# Substitutions in a minibinder against heme oxygenase

The target was heme oxygenase from *Marivivens niveibacter*.

Target sequence: MFDPFLNDPDSNLGWYLAAQRAGLSALFRDQKPEQALCAELVPDLIDRLDHDLQQMGRRSYAVVTPGPIDPVACDYLVLGSRLGTEVIRRKLFASAERKTVPSYFQTVSDTNLWREHCAILDQIDPTTARARTIIKDVRRGFRIFETAAQSQQD

Starting minibinder: MDEFEKFAEKLADTADTKEEAKEAAEKFQKKLKKKLKKAEKKGKEKIRLILQSDLVKYLMFQLFN

A model of the two together, with the target as the first chain:
Amino acid sequence: MFDPFLNDPDSNLGWYLAAQRAGLSALFRDQKPEQALCAELVPDLIDRLDHDLQQMGRRSYAVVTPGPIDPVACDYLVLGSRLGTEVIRRKLFASAERKTVPSYFQTVSDTNLWREHCAILDQIDPTTARARTIIKDVRRGFRIFETAAQSQQD
Amino acid sequence: MDEFEKFAEKLADTADTKEEAKEAAEKFQKKLKKKLKKAEKKGKEKIRLILQSDLVKYLMFQLFN
């Protein structure tokens, strides 16, 4: 789904950002924000995406979700995706002037949150019903982002 | 730095083509499979280890699909 993005990034940047905005919005629509490590990060990321999309004259369209996702799974999806976003930043924007880099790629470091999240995951007993729910919900969340990407295609 | 962080750093720094990135991801997936099987036999598997293969697949989706 993002293959056109890396083959022609200037043409597909708006689509990528719209997809990320739709996926994050869908992921957190039914969440209780106080339950996640990313409670402050996610609104900041959405604000950055809204800024970037406005600068490009592009809209992001809402997608339907199947319901709530475990807060730990939400953190995994957000923080894991930020590691992927950093790969994209390095490939596309490492030498770019700061003001030409979309705000979504210009973050304060998320590395401490990812490592804190990994420590939380490592303390959860994998044989429990909660662990099975987290695993299921992470996989559901990847599907939400795939659906979001498909829905933002022109 | 955890193993996925290291993989993502390596991918960002060294893979120049889709084929190189796919080869790196396949090698990392094989390493993860071995680690997961060892952990399962010892009763020490972790959710993070179970999900790392899924995260690698999602990263490749972000970059190329």

All structures and binding outcomes described here came from computation rather than measurement.

## Helix 1 and the binder's N-terminus

The first candidate, A12K, reduced predicted binding. In helix 1, the binder's A12 had rested against target V87 and R90, with a backbone hydrogen bond to K91. Lysine also reached target E86, but it lost that bond and brought a positive charge close to R90. Repulsion from the arginine may have outweighed the added packing, and the starting design remained the baseline.

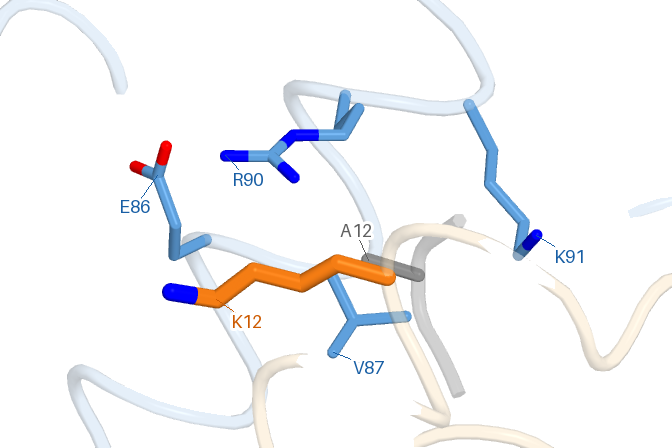
A12K beside target E86, V87, R90 and K91, with the old side chain in gray, the new one in orange and target residues in blue. These views use one predicted model apiece and draw its polar contacts as dashes; only those that persist from model to model count as bonds in the text.

With M1I, predicted binding was essentially unchanged. Methionine and isoleucine alike only grazed target R115 from the tip of the binder, so the exchange probably had little to act on. It was not kept.

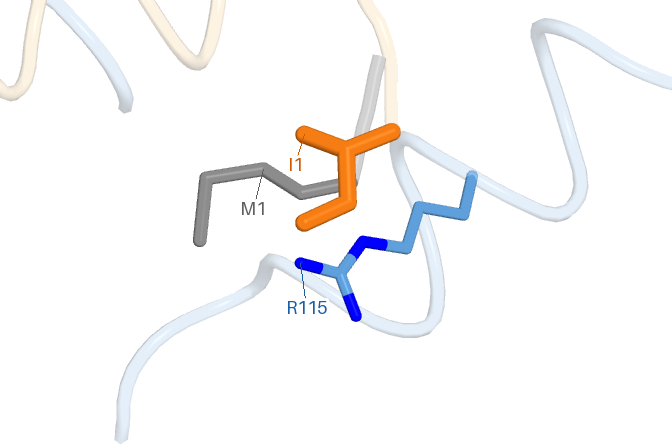
M1I near target R115.

The substitution F4Y also left predicted affinity about level and was set aside. Either ring lay against target L83 from helix 1, and the tyrosine hydroxyl found no hydrogen-bonding partner on the target.

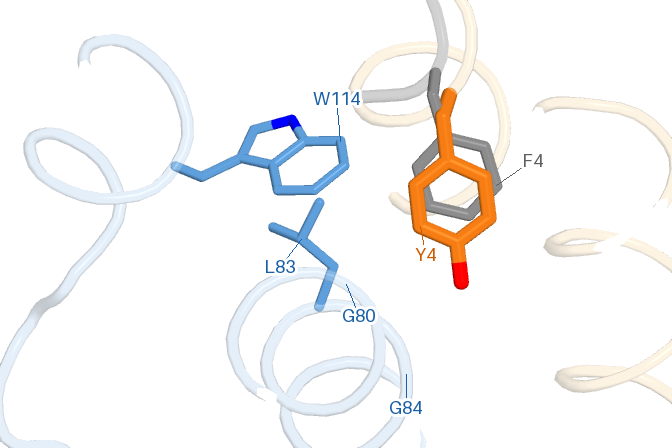
F4Y with target G80, L83, G84 and W114.

Under M1W, the modelled interaction got weaker. The large indole packed against target W114, but binder D2 lost its hydrogen bond to that residue, and the salt bridges from binder E5 to target R115 and from binder D13 to target R90 disappeared. Unlike isoleucine, tryptophan seems to have gained its contact by unsettling the polar interactions along helix 1. The baseline retained methionine.

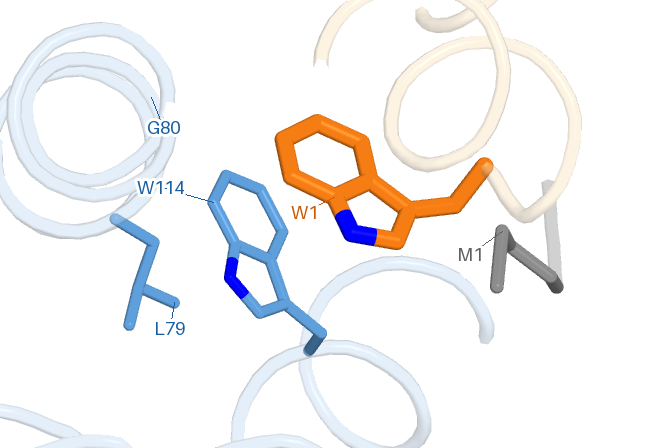
M1W with target L79, G80 and W114, the old binder overlaid on the new pose.

## Helix 3 and its flanking loops

The predicted effect of K46R was neutral. From the loop before helix 3, both positively charged side chains lay against target D122, which suggested that they served equally well beside this acidic residue. Binder E9 lost its salt bridge to target R90 at no evident net cost. Lysine stayed.

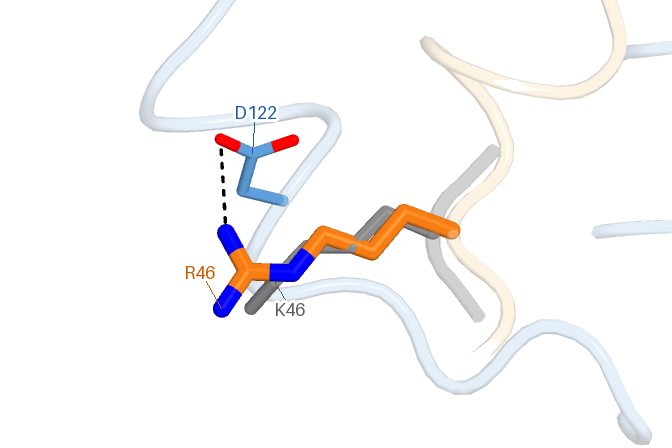
K46R beside target D122.

L55F was expected to be a much weaker binder and was discarded. The leucine, in the middle of helix 3, had fitted among target Y76, G80, W114 and F142, whereas phenylalanine retained only Y76 and F142. Nearby, binder D54 stopped packing against target R139 and F142, and binder Y58 left target F145. The rigid ring was probably too bulky for a space shaped to a branched aliphatic side chain, disturbing its neighbors' fit as well.

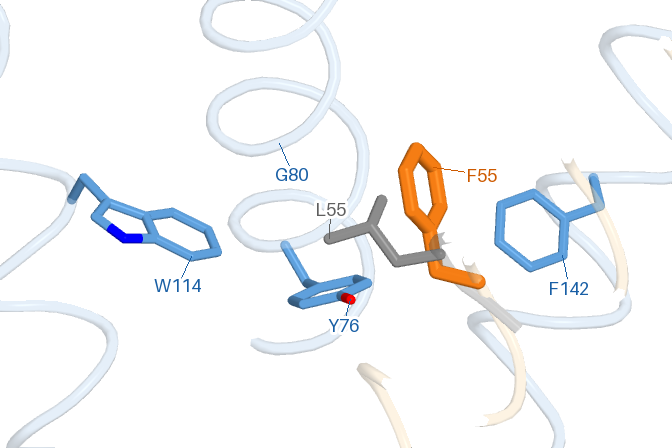
L55F among target Y76, G80, W114 and F142.

Predicted affinity rose with the pair Q52H and N65H, which became the new baseline. Glutamine 52 in helix 3 had scarcely reached target Y76. Histidine hydrogen-bonded to it, with a backbone bond as well, and packed against both Y76 and target W114. An imidazole can offer polar atoms and a flat face together, which suits such aromatic neighbors. At the binder's C-terminus, H65 only brushed target M1, where asparagine had made no lasting contact. The contacts pointed toward H52, but neither substitution was tested alone.

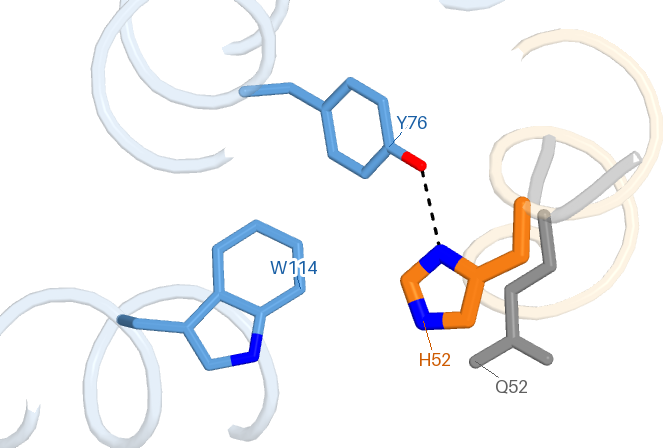
Q52H beside target Y76 and W114.

Combining R48Y with H52I made the modelled interaction far weaker. Binder R48 had lain along target C118, L121 and D122 and formed a salt bridge with D122; tyrosine kept only the packing against D122. Isoleucine 52 gave up the histidine's hydrogen bonds and hardly met target Y76. The binder also shifted on the target. Losing polar anchors on adjacent helical turns plausibly explained the decline, although their shares could not be separated. Both substitutions were dropped.

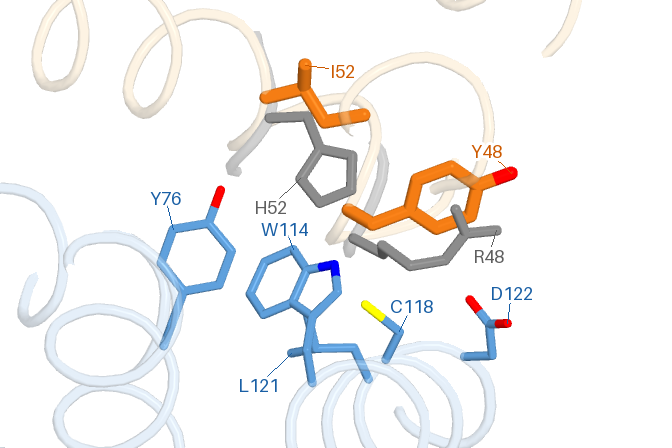
R48Y and H52I with target Y76, W114, C118, L121 and D122.

The candidate carrying E5L and L51E had a strongly negative predicted effect, so the baseline stood. In helix 1, leucine 5 packed against target L83, T111 and W114 but could not replace the glutamate's salt bridge to R115. In helix 3, L51 had nestled among target Y76, L121, I135 and V138, and glutamate lost touch with L121 and I135. Removing water from a carboxylate in such nonpolar surroundings is costly and was a likely cause, though the missing salt bridge may have contributed.

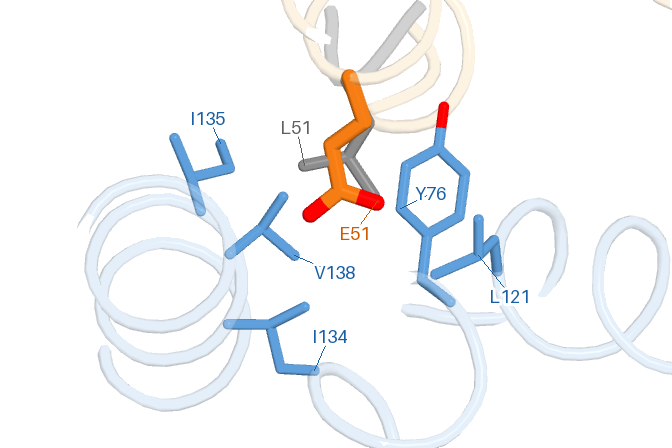
L51E among target Y76, L121, I134, I135 and V138.

## Helix 1 along target L83 to K91

Predicted binding was improved by A12I, and this candidate became the baseline. Isoleucine gave up alanine's contact with target V87 and its backbone bond to K91, but packed against L83, E86 and R90. Binder A8 and L11 also settled onto target L83, while binder D2 came away from target W114 and C118. Set beside the lysine result, this suggested that the site rewarded added nonpolar bulk, able to cover L83 and the hydrocarbon stems of charged residues without placing a positive charge by R90.

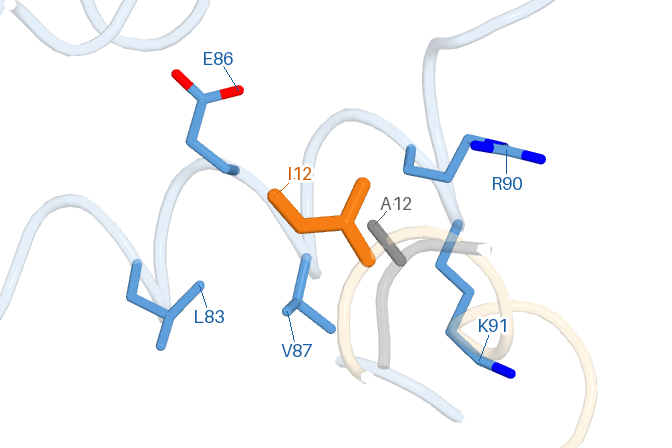
A12I with target L83, E86, V87, R90 and K91.

Predicted affinity fell when E9D was paired with L36K, and the pair was not kept. Neither position, in helices 1 and 2 respectively, held a persistent target contact before or after. Even so, binder A15 lost its packing against target V87 and K91, and binder K18 lost a salt bridge to target D3. The effect was presumably indirect.

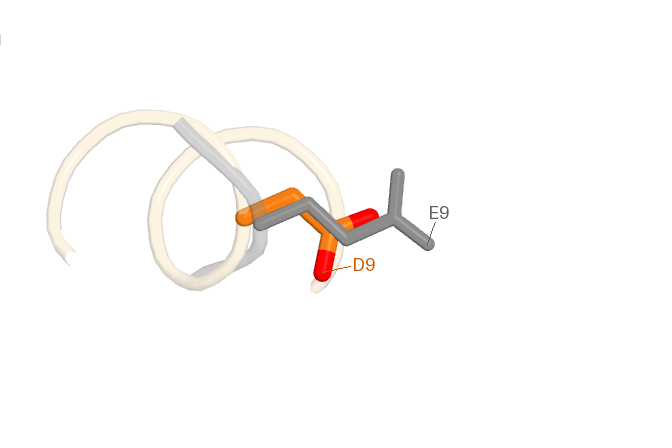
E9D, with no target residue near enough to be drawn.

Together, F4V and L51I left predicted binding much as it was. Valine 4 still met target L83 but no longer reached W114, which binder D2 and E5 now contacted. Isoleucine 51 preserved leucine's packing against target Y76, L121, I135 and V138, along with the backbone bond to Y76. This was consistent with a pocket that accepted either aliphatic shape, in contrast to glutamate. The baseline did not change.

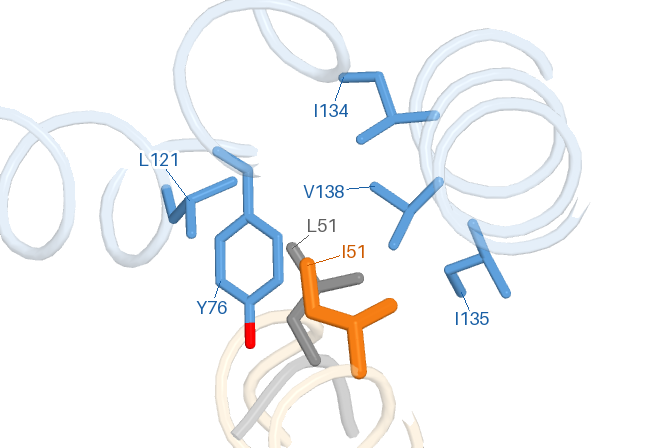
L51I among target Y76, L121, I134, I135 and V138.

On its own, E9D had no appreciable predicted effect and was not adopted. Neither acidic side chain engaged the target steadily. This implicated L36K, alone or in combination, in the earlier decline, perhaps because lysine disturbed the packing between the binder's own helices.

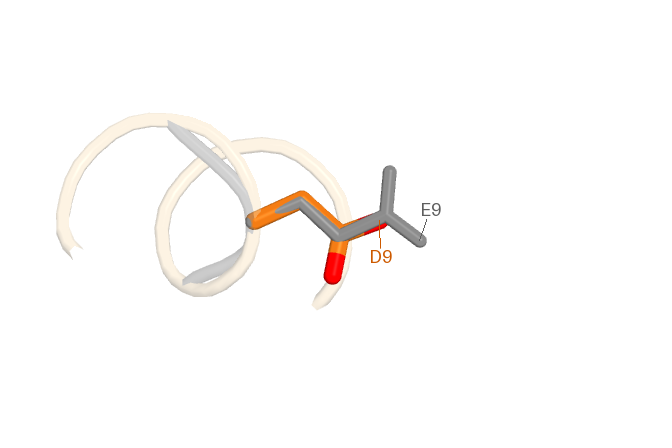
The single substitution E9D, with no target residue close enough to show.

For D13E, predicted affinity likewise held steady, and aspartate was retained. The longer glutamate made only glancing contact with target R90, where aspartate had formed a salt bridge from helix 1. That bridge therefore appeared dispensable, at least while a negative charge remained nearby.

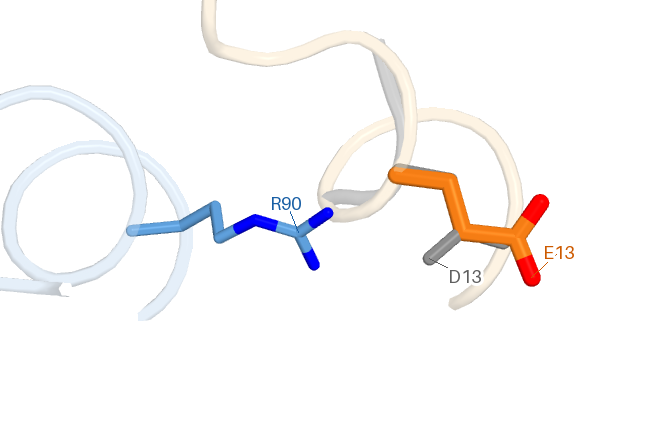
D13E beside target R90.

## The helix 1 junction and the C-terminal half of helix 3

The candidate with D13Y and Q62M was expected to be a weaker binder and was set aside. Tyrosine 13 replaced the salt bridge to target R90 with packing. Methionine 62 met target Y16 and A149, abandoning the glutamine's packing and backbone hydrogen bond with target F2. Binder A15 also withdrew from target V87, R90 and K91. Since D13E had lost the bridge harmlessly, likelier causes were the tyrosine's bulk or lack of charge, or the altered contact with the target's N-terminus.

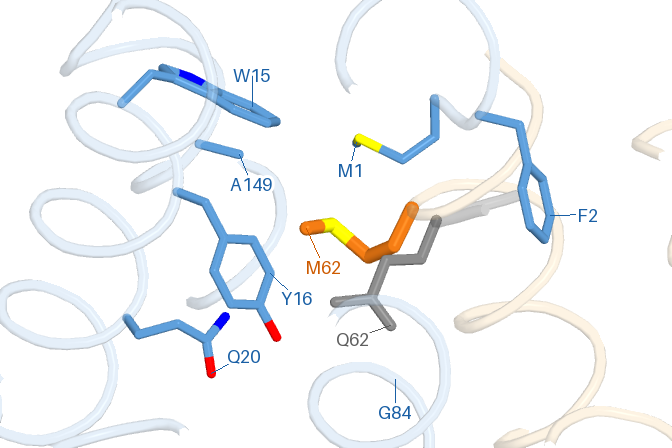
Q62M with target M1, F2, W15, Y16, Q20, G84 and A149.

With D16E and Y58E, the modelled interaction got weaker, and the baseline was kept. In the loop after helix 1, D16 had only skimmed target R90 and K91, and glutamate made no sustained contact. In helix 3, Y58 had packed against target M1 and F142. Glutamate retained F142 and gained a salt bridge to R143, but lost M1 and sat close to the like charge of E146. Repulsion and lost aromatic surface may have outweighed the new bridge, although D16E could not be excluded.

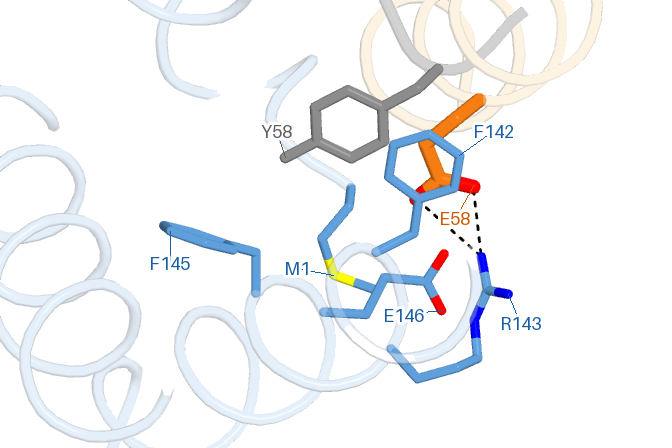
Y58E with target M1, F142, R143, F145 and E146.

## What the target asked of a binder

The best design overall carried A12I, Q52H and N65H. It was expected to be a much stronger binder than the starting design, and its interface was modelled with confidence.

Its sequence was: MDEFEKFAEKLIDTADTKEEAKEAAEKFQKKLKKKLKKAEKKGKEKIRLILHSDLVKYLMFQLFH

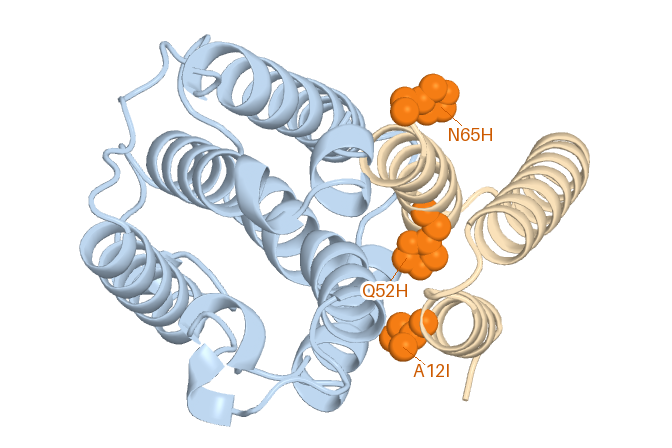
The whole final complex, with the target in pale blue, the binder in pale orange and side chains differing from the start as orange spheres.

The predictions favored an aliphatic core on helix 3: leucine at 55 against target Y76, G80 and F142, and leucine or isoleucine at 51 among Y76, L121, I135 and V138. Binder I47, never varied, extended this patch toward target I124 and P126. Around the core, evidence from paired substitutions supported histidine at 52 against target Y76 and W114, arginine at 48 for target D122, and an aromatic ring at 58 against target F142.

On helix 1, the predictions favored isoleucine at 12, packed against target L83, E86 and R90. Less certainly, they supported acidic residues at 5 and 13, facing target R115 and R90. Conservative substitutions were tolerated at binder positions 1, 4, 9, 13 and 46.

The clearest features to avoid were a bulky ring at 55, a positive charge at 12 and tryptophan at 1. Paired substitutions also argued against glutamate at 51 or 58, and against lysine in place of binder L36, even though that residue had no steady contact with the target.